Scientist: The target is a MAE-28990/MAE-18760-like HEPN domain-containing protein from Roseobacteraceae, with this sequence: MTQNMTDQSEAPGTIAEMKEAVGSLFMLWSRVEADLVKALAELSGPPKADTPHGIGRTLAAWKALHEDIAGRGTDHLEVVCALHGHLAGALRVRNAIAHGLESYGIAGSDGSGEAYFQCRLKDAPEVITLRHLKACLSRLAGARMHISRLTYAALHPGERGLQSLYDDVTDLMRRHED

The starting minibinder is: MDKEYEYKGKIKFKYDGYDIEGEVFYSKKNKRFLVAAKLNKKPPNELSEDEQELIQKILNKKEIKEVILKKFL

Here is the predicted structure of the unmutated complex.
Amino acid sequence: MTQNMTDQSEAPGTIAEMKEAVGSLFMLWSRVEADLVKALAELSGPPKADTPHGIGRTLAAWKALHEDIAGRGTDHLEVVCALHGHLAGALRVRNAIAHGLESYGIAGSDGSGEAYFQCRLKDAPEVITLRHLKACLSRLAGARMHISRLTYAALHPGERGLQSLYDDVTDLMRRHED
Amino acid sequence: MDKEYEYKGKIKFKYDGYDIEGEVFYSKKNKRFLVAAKLNKKPPNELSEDEQELIQKILNKKEIKEVILKKFL
């Protein structure tokens, strides 16, 4: 009799699974940061000596550049802002782990047995679960395509099919919100 | 991406000679507490399997659950 191996979302996450997800998170962020840097270069020309440093500054510059190109109140900027929100949320989780991890363990008071990371960032306590990490990974994996498509859209204003592109990106991002 | 657990505060008590202190989180979506607790000043990641089981048993006791619920909800 074959066990159901696909019902992983209902089992408590283990510490080992969380450690693996953190490794994936850091690796995937490295790729997304490179994609953002590439997008900035394609939209504004080769980087200068004052190129943004770090993931947070790069993400902010990326959003600002799209705003400069597309303008406020456009469907383009609306999609960029939605993607920015997804990436900013995932970045906060990455930063909490990278800079604020204090401990980890198994939940106790209601018997869940759920593994968690105990973090603190700027005196704000937070716990991060495997489900939270998986949501971040899903959003980052999807973001690579979205960044590329939004670069294309910014370089081809008024091209037919752009509304369909915006609709597709929006629908895909909704699927990653649960 | 909404946070599942909201920080509610700290708890500190003695149980059967053990010092328990920790940070309490609550998931409104699942109506579930998560307590990141030290046992005798040892943080969760330094606890043995037996110590982890013990602190889970302590935190699952009805009187302890009632204190947490009364204080943070």

Colleague: All structures and outcomes here are computed predictions, untested by experiment.

Scientist: What does Lys3→Glu/Ala36→Leu/Leu59→His do to the binder?

Colleague: It ranks far worse than the start. Originally, binder Lys3 touches target Glu126, Ala36 in the third strand rests on target Tyr116 and Gln118, and Leu59 in the first helix meets target Gly108 and Ser109. The variant cannot be placed reliably, so crowding by the larger Leu36 is only a guess.

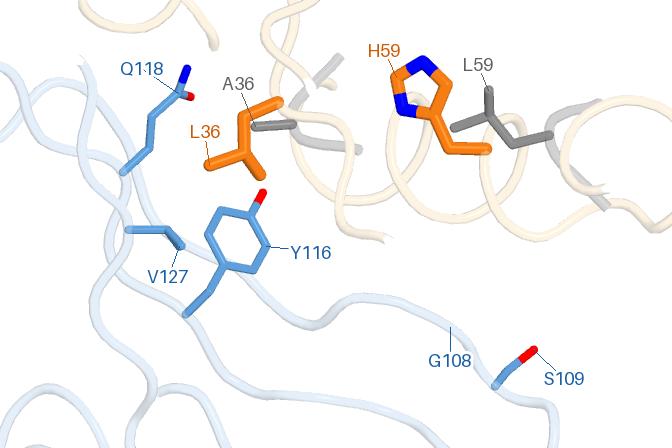
Ala36→Leu and Leu59→His, with old side chains gray and new ones orange, near target Gly108, Ser109, Tyr116 and Gln118 in blue. Dashes in these pictures mark polar contacts in a single prediction; the text counts only contacts that most of the models share.

Scientist: What about Phe33→Trp/Leu34→Tyr?

Colleague: The pair is predicted to be very harmful, so the start stays. In the binder's third strand, Phe33 only grazes the target, while Leu34 nestles against target Ala107, Tyr116 and Val127. Bigger side chains may not fit there, though no dependable model of the complex emerges to show it.

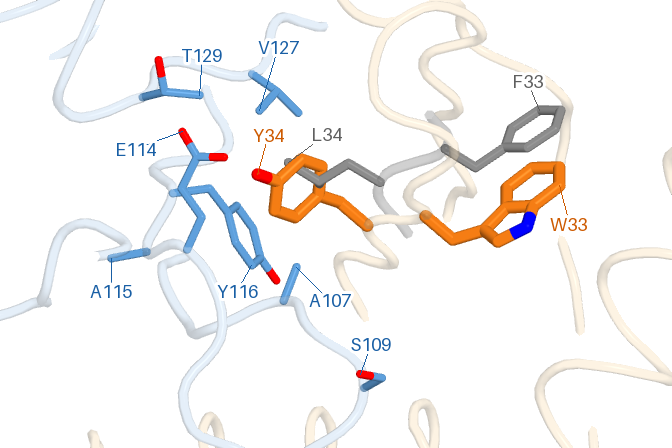
Leu34→Tyr and Phe33→Trp beside target Ala107, Ser109, Tyr116 and Val127.

Scientist: And Phe25→Tyr/Asn30→Arg/Phe33→Leu/Leu59→Met?

Colleague: It ranks about level and is not kept. In the second strand, binder Tyr25 covers target Pro125, Glu126 and Val127 just as phenylalanine does, suggesting either ring serves. Binder Arg30 gains a salt bridge to target Glu114 but approaches the like-charged target Arg131. The binder's Leu33 remains marginal, and its Met59 loses target Ser109.

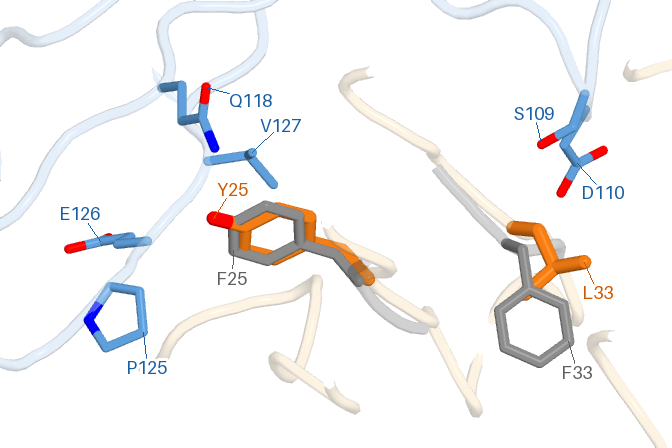
Phe25→Tyr and Phe33→Leu with target Ser109, Asp110, Pro125, Glu126 and Val127.

Scientist: How does Met1→Gln/Val35→Thr/Gln56→Arg/Leu59→Asn fare?

Colleague: It is predicted to be harmless but no help, so the start stands. Binder Arg56 extends its contact from target Gly108 to Ile106 and Ala107, while binder Asn59 gives up leucine's packing. The binder's first residue moves from around target His132 to Gly89, and its position 35 stays peripheral. Hydrogen bonds to target Gln118 and Ser103 disappear, so gains and losses may cancel.

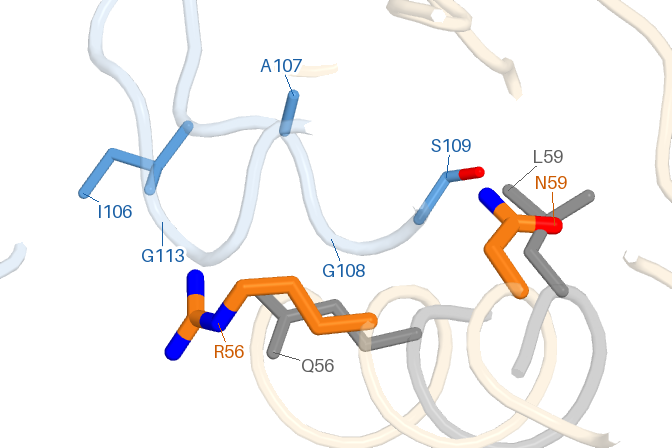
Gln56→Arg and Leu59→Asn along target Ile106, Ala107, Gly108 and Ser109.

Scientist: What happens with Glu4→Met/Ser48→Thr/Gln56→Asn?

Colleague: It outperforms the start in silico and becomes the best design so far. Binder Glu4, in a loop, pairs with target Arg131 but lies near the negative target Glu114; methionine instead lies against target Arg131 and His132. The shorter binder Asn56 still touches target Gly108, and binder Gln52 gains a hydrogen bond to the target's Ile106 backbone. Binder Thr48 makes no lasting contact. No single substitution can take the credit.

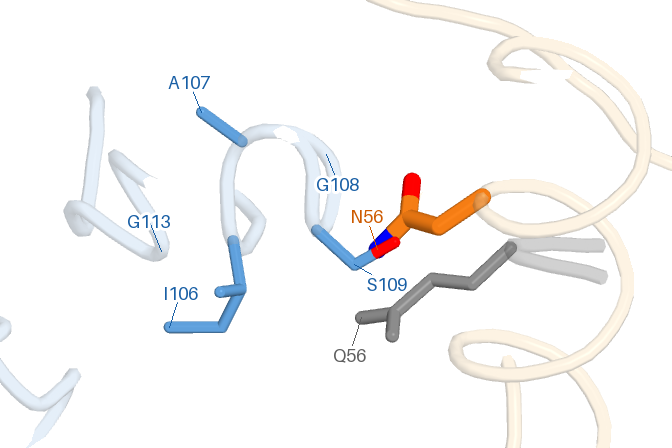
Gln56→Asn next to target Ile106, Ala107 and Gly108.

Scientist: From there, what does Pro43→Lys/Glu53→Lys give?

Colleague: It ranks better, and both lysines carry forward. The contacts do not explain why: binder Lys43, in a loop, only brushes target Glu102 and Ser103, and helix position 53 has no steady partner before or after. A more positive binder might suit nearby acidic target residues, but that is conjecture.

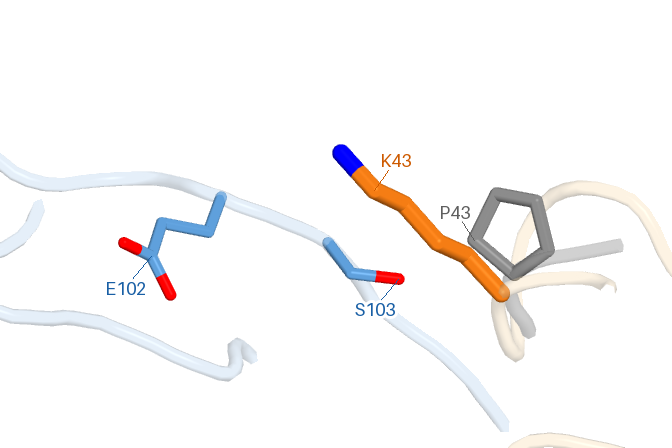
Pro43→Lys near target Glu102 and Ser103.

Scientist: How about Tyr5→Phe/Glu23→Met/Ala37→Gln?

Colleague: This underperforms badly in silico and is dropped. Binder Glu23, in the second strand, forms a salt bridge with target Arg120 and a hydrogen bond with target Gln118. Methionine keeps nonpolar contact but makes neither bond, a plausible cause. Binder Phe5 retains target Val127 and Thr129 and adds His132, while binder Gln37 hardly engages.

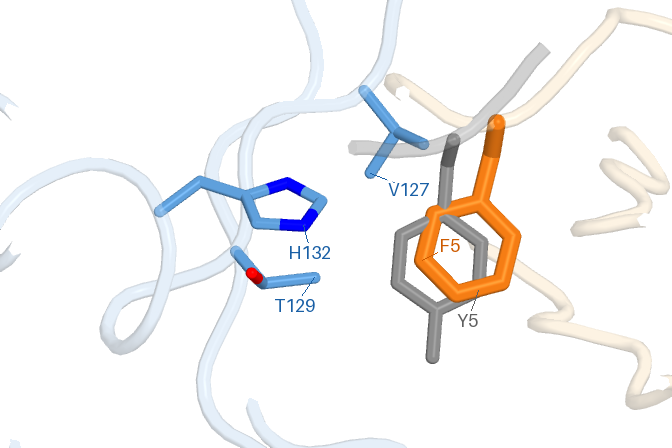
Tyr5→Phe with target Val127, Thr129 and His132.

Scientist: What comes of Glu23→Ile/Asn45→Ile/Gln52→Glu/Asn56→Lys?

Colleague: It ranks far below the best design so far. Binder Ile23 loses the bonds to target Gln118 and Arg120, and binder Ile45 loses its loop's hydrogen bonds to target Ser103 and Tyr104. In the binder's helix, positions 52 and 56 release the target backbone at Ile106 and Gly108. Losing polar anchors at three sites probably adds up.

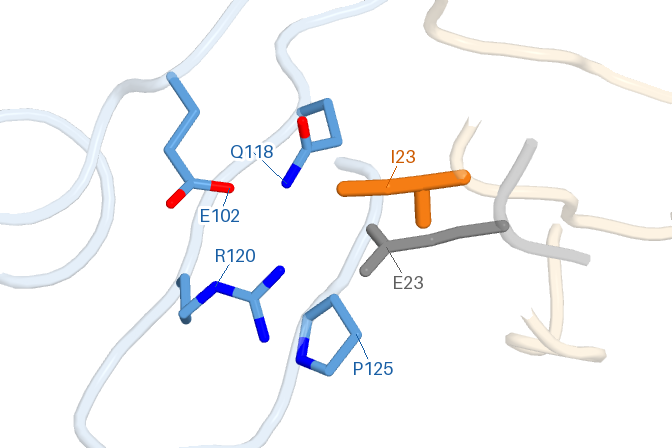
Glu23→Ile facing target Gln118, Arg120 and Pro125.

Scientist: And Glu23→Arg/Lys29→Ile/Leu34→Val/Ala37→Leu?

Colleague: That set is predicted to be very harmful and is discarded. With no trustworthy placement, the new contacts are unknown. Binder Arg23 would bring a positive charge toward target Arg120, binder Val34 might underfill leucine's site, and binder Ile29 could not reproduce lysine's hydrogen bond to the target's Asp178 backbone.

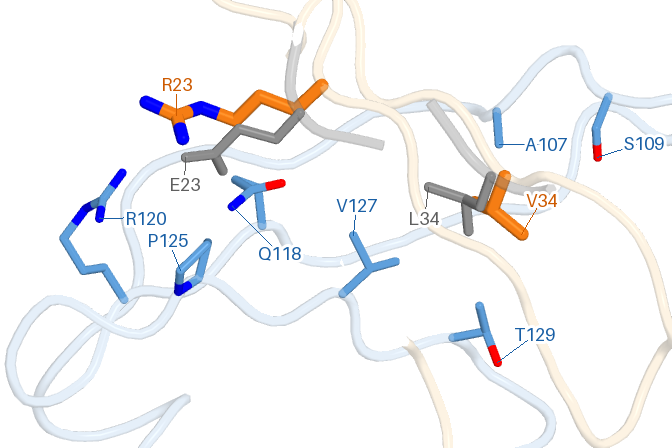
Leu34→Val and Glu23→Arg with target Ala107, Gln118, Arg120 and Val127.

Scientist: What does Pro44→Met/Asn45→Ser do?

Colleague: It ranks about the same and is not adopted. Binder Ser45 preserves asparagine's hydrogen bonds to target Ser103 and its backbone pairing with target Tyr104, so a small polar residue seems sufficient. Binder Met44, like the proline, only skims the surface.

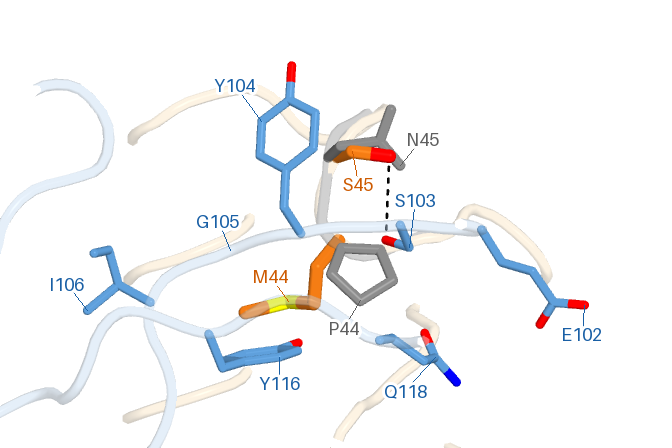
Asn45→Ser and Pro44→Met beside target Ser103, Tyr104, Gly105 and Tyr116.

Scientist: How does Met1→Glu/Ala36→Thr/Asn56→Tyr/Asn60→His compare?

Colleague: It ranks far worse, leaving the best design so far unchanged. Binder Tyr56 trades asparagine's hydrogen bonds to the target backbone at Ile106 and Gly108 for bonding at Gly111. Yet binder Thr36 gains a hydrogen bond to target Gln118, binder His60 bonds more widely along the target loop, and binder Glu1 stays peripheral. The contacts explain the drop poorly; added hydrogen bonds evidently guarantee nothing.

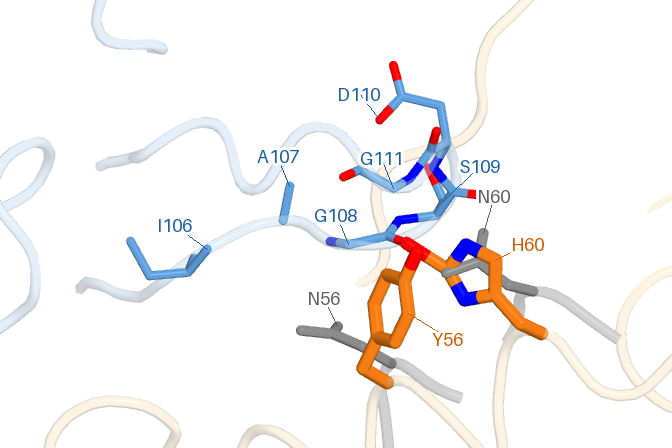
Asn56→Tyr and Asn60→His along the target stretch from Ile106 to Gly111.

Scientist: What about Glu23→Lys/Phe25→His?

Colleague: The pair underperforms in silico and is set aside. Binder Lys23 finds a salt bridge with target Glu102, but now faces target Arg120 with a like charge and loses the bond to target Gln118. Binder His25, smaller and more polar than phenylalanine, no longer covers target Pro125. Either change could be responsible.

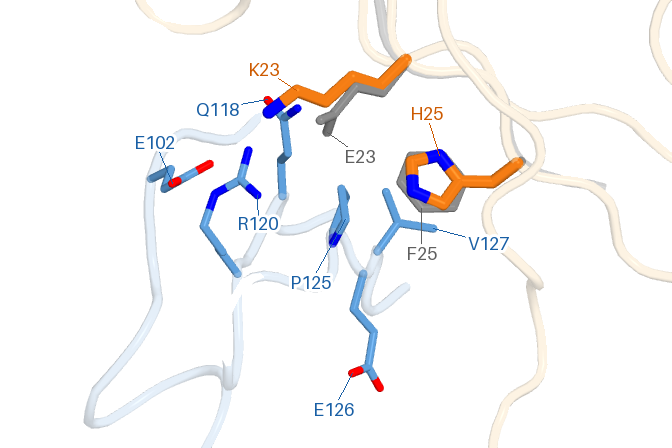
Glu23→Lys and Phe25→His near target Glu102, Arg120, Pro125 and Val127.

Scientist: And Met4→Glu/Pro44→Met?

Colleague: These are predicted to be harmless, with no gain to carry forward. Restoring binder Glu4 brings back both the attraction to target Arg131 and the repulsion from target Glu114, which may offset each other. Binder Met44 again makes only glancing contact.

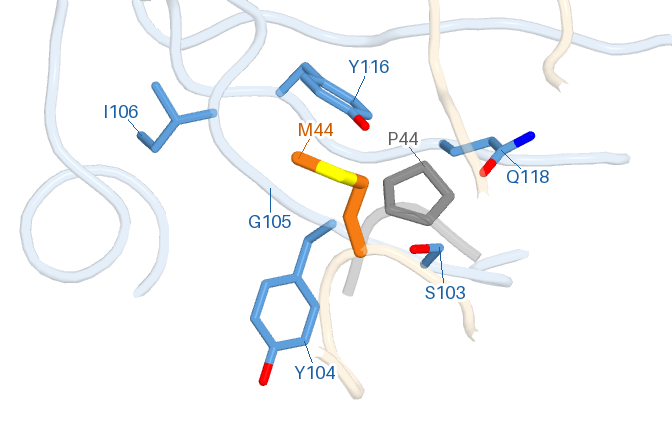
Pro44→Met with target Ser103, Tyr104, Gly105, Ile106 and Tyr116.

Scientist: What is the result of Tyr5→Phe/Phe25→Gln/Leu34→Ile/Asn60→Leu?

Colleague: It ranks worse and is not kept. Binder Phe5 loosens from target Val127 and Thr129, and binder Gln25 loses target Pro125, although binder Ile34 keeps leucine's partners. Binder Leu60 cannot make asparagine's hydrogen bond to the target's Gly108 backbone. Thinner cover over the nonpolar patch may contribute.

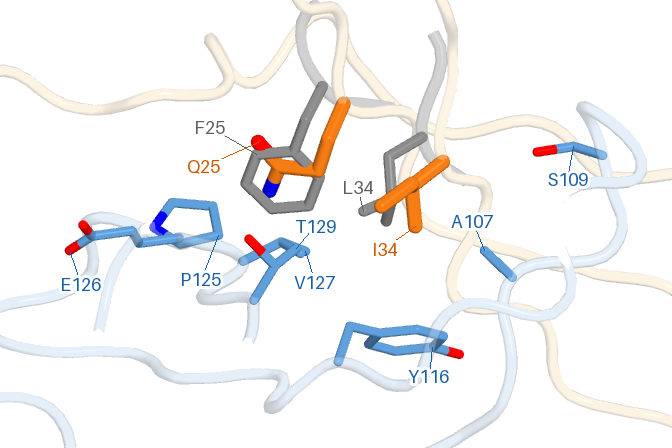
Leu34→Ile and Phe25→Gln beside target Ala107, Tyr116, Pro125 and Val127.

Scientist: How does Met4→Glu/Tyr7→Phe/Asn45→Ser/Asn60→Asp fare?

Colleague: It is predicted to be helpful and becomes the best design so far. Binder Glu4 swaps contact with target His132 for a hydrogen bond to target Thr129. Binder Asp60 bonds to target Ser109 instead of the Gly108 backbone; a carboxylate is a good acceptor for a hydroxyl. Binder Phe7, in the first strand, stays on target Pro125, and binder Ser45 keeps its loop's bonds while neighbouring Lys43 and Pro44 settle against the target. The gain belongs to the whole set.

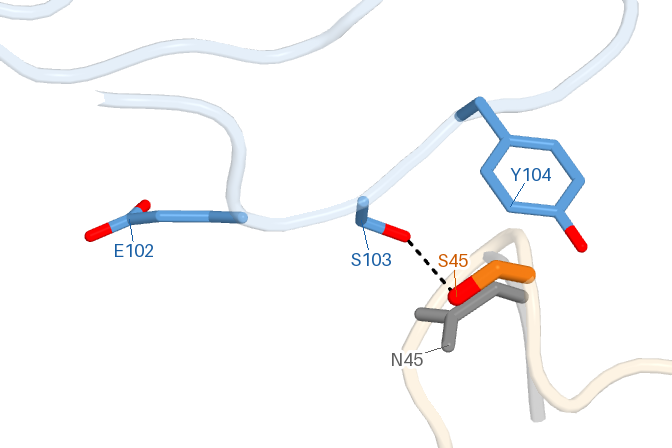
Asn45→Ser next to target Glu102, Ser103 and Tyr104.

Scientist: On that design, what does Tyr5→Glu/Val35→Phe do?

Colleague: It underperforms heavily in silico and is rejected. Binder Glu5 adds hydrogen bonds to target Thr129 and His132, and the backbone of binder Phe35 bonds to target Tyr116 and Gln118. However, the binder shifts: its Glu23 loses the bond to target Gln118, and its Ala36 leaves target Tyr116. The new bonds seem to come at the cost of the original fit.

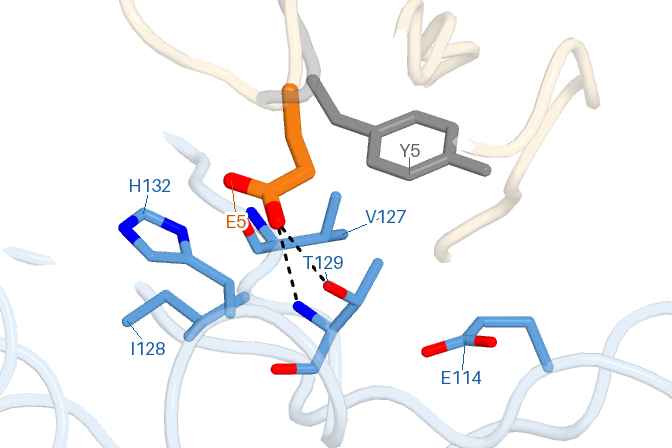
Tyr5→Glu with target Val127, Ile128, Thr129 and His132.

Scientist: What about Glu4→Leu/Phe7→Trp/Glu23→Phe/Ser45→Leu?

Colleague: This trial ranks far worse, so nothing is retained. Binder Trp7 reaches target Ala124 as well as Pro125, but the other substitutions remove polar links: Leu4 to target Thr129, Phe23 to target Gln118 and Arg120, and Leu45 to target Ser103 and Tyr104. Extra hydrophobic surface apparently cannot replace them.

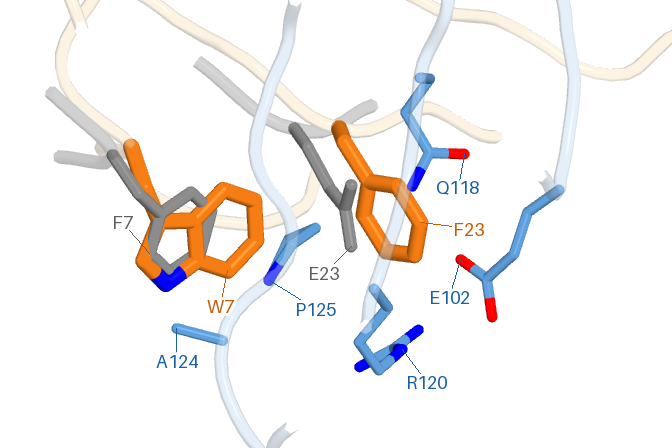
Glu23→Phe and Phe7→Trp near target Gln118, Arg120, Ala124 and Pro125.

Scientist: And Phe7→Asn/Leu34→Phe?

Colleague: The pair is predicted to be very harmful and is left out. Both positions keep their partners, yet binder Glu4, Glu23 and Gln52 lose their hydrogen bonds to target Thr129, Gln118 and Ile106, respectively. Perhaps the ring at binder position 34 fits less well than leucine and disturbs the seating, though losing the ring at position 7 could also matter.

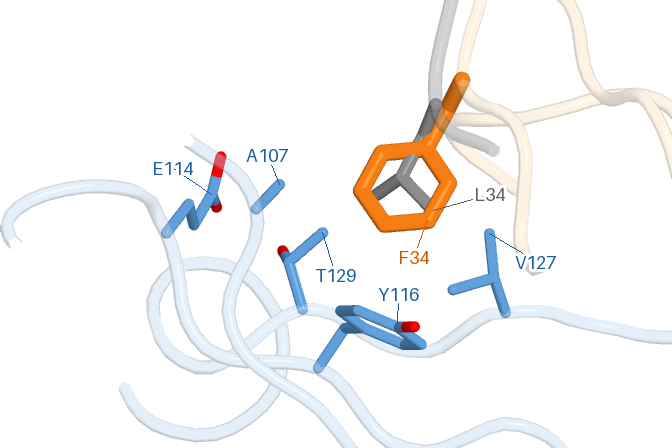
Leu34→Phe among target Ala107, Tyr116 and Val127.

Scientist: Which design is best overall?

Colleague: The one carrying Tyr7→Phe/Pro43→Lys/Asn45→Ser/Ser48→Thr/Glu53→Lys/Gln56→Asn/Asn60→Asp, with position 4 back at glutamate. It ranks far better than the start, and its interface is confidently predicted, including salt bridges from binder Lys53 to target Asp7 and binder Arg32 to target Glu114. Its sequence is: MDKEYEFKGKIKFKYDGYDIEGEVFYSKKNKRFLVAAKLNKKKPSELTEDEQKLINKILDKKEIKEVILKKFL

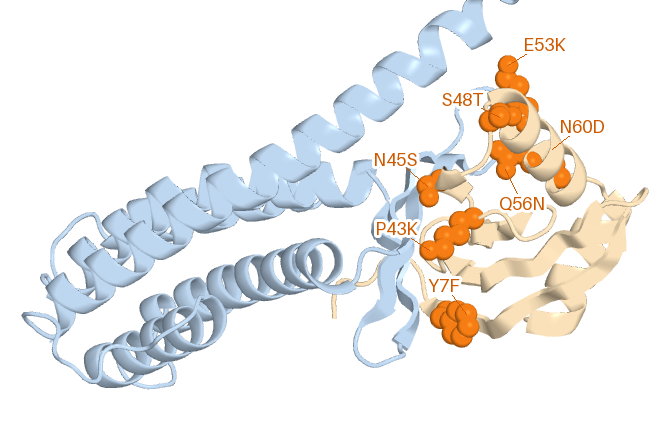
The whole final complex, with the target pale blue, the binder pale orange and side chains that differ from the start as orange spheres.

Scientist: So what does this target want from a binder?

Colleague: Substitutions come in groups here, so each preference is an inference. The predictions favor a closely fitted nonpolar face over target Ala107, Tyr116, Pro125 and Val127: leucine at binder position 34, alanine at 36, phenylalanine or tyrosine at 7 and 25, and tyrosine at 5. Beside it they favor binder Glu23, paired with target Arg120 and Gln118; every design replacing it ranks lower.

They also favor hydrogen bonding along the target from Ser103 to Ser109, through serine or asparagine at binder position 45, glutamine at 52, asparagine at 56 and aspartate or asparagine at 60, along with lysines at 43 and 53. They disfavor hydrophobic or positive residues at binder position 23, hydrophobic ones at 45, histidine or glutamine at 25, reshaping 34, enlarging 36, and new contacts that displace the existing ones.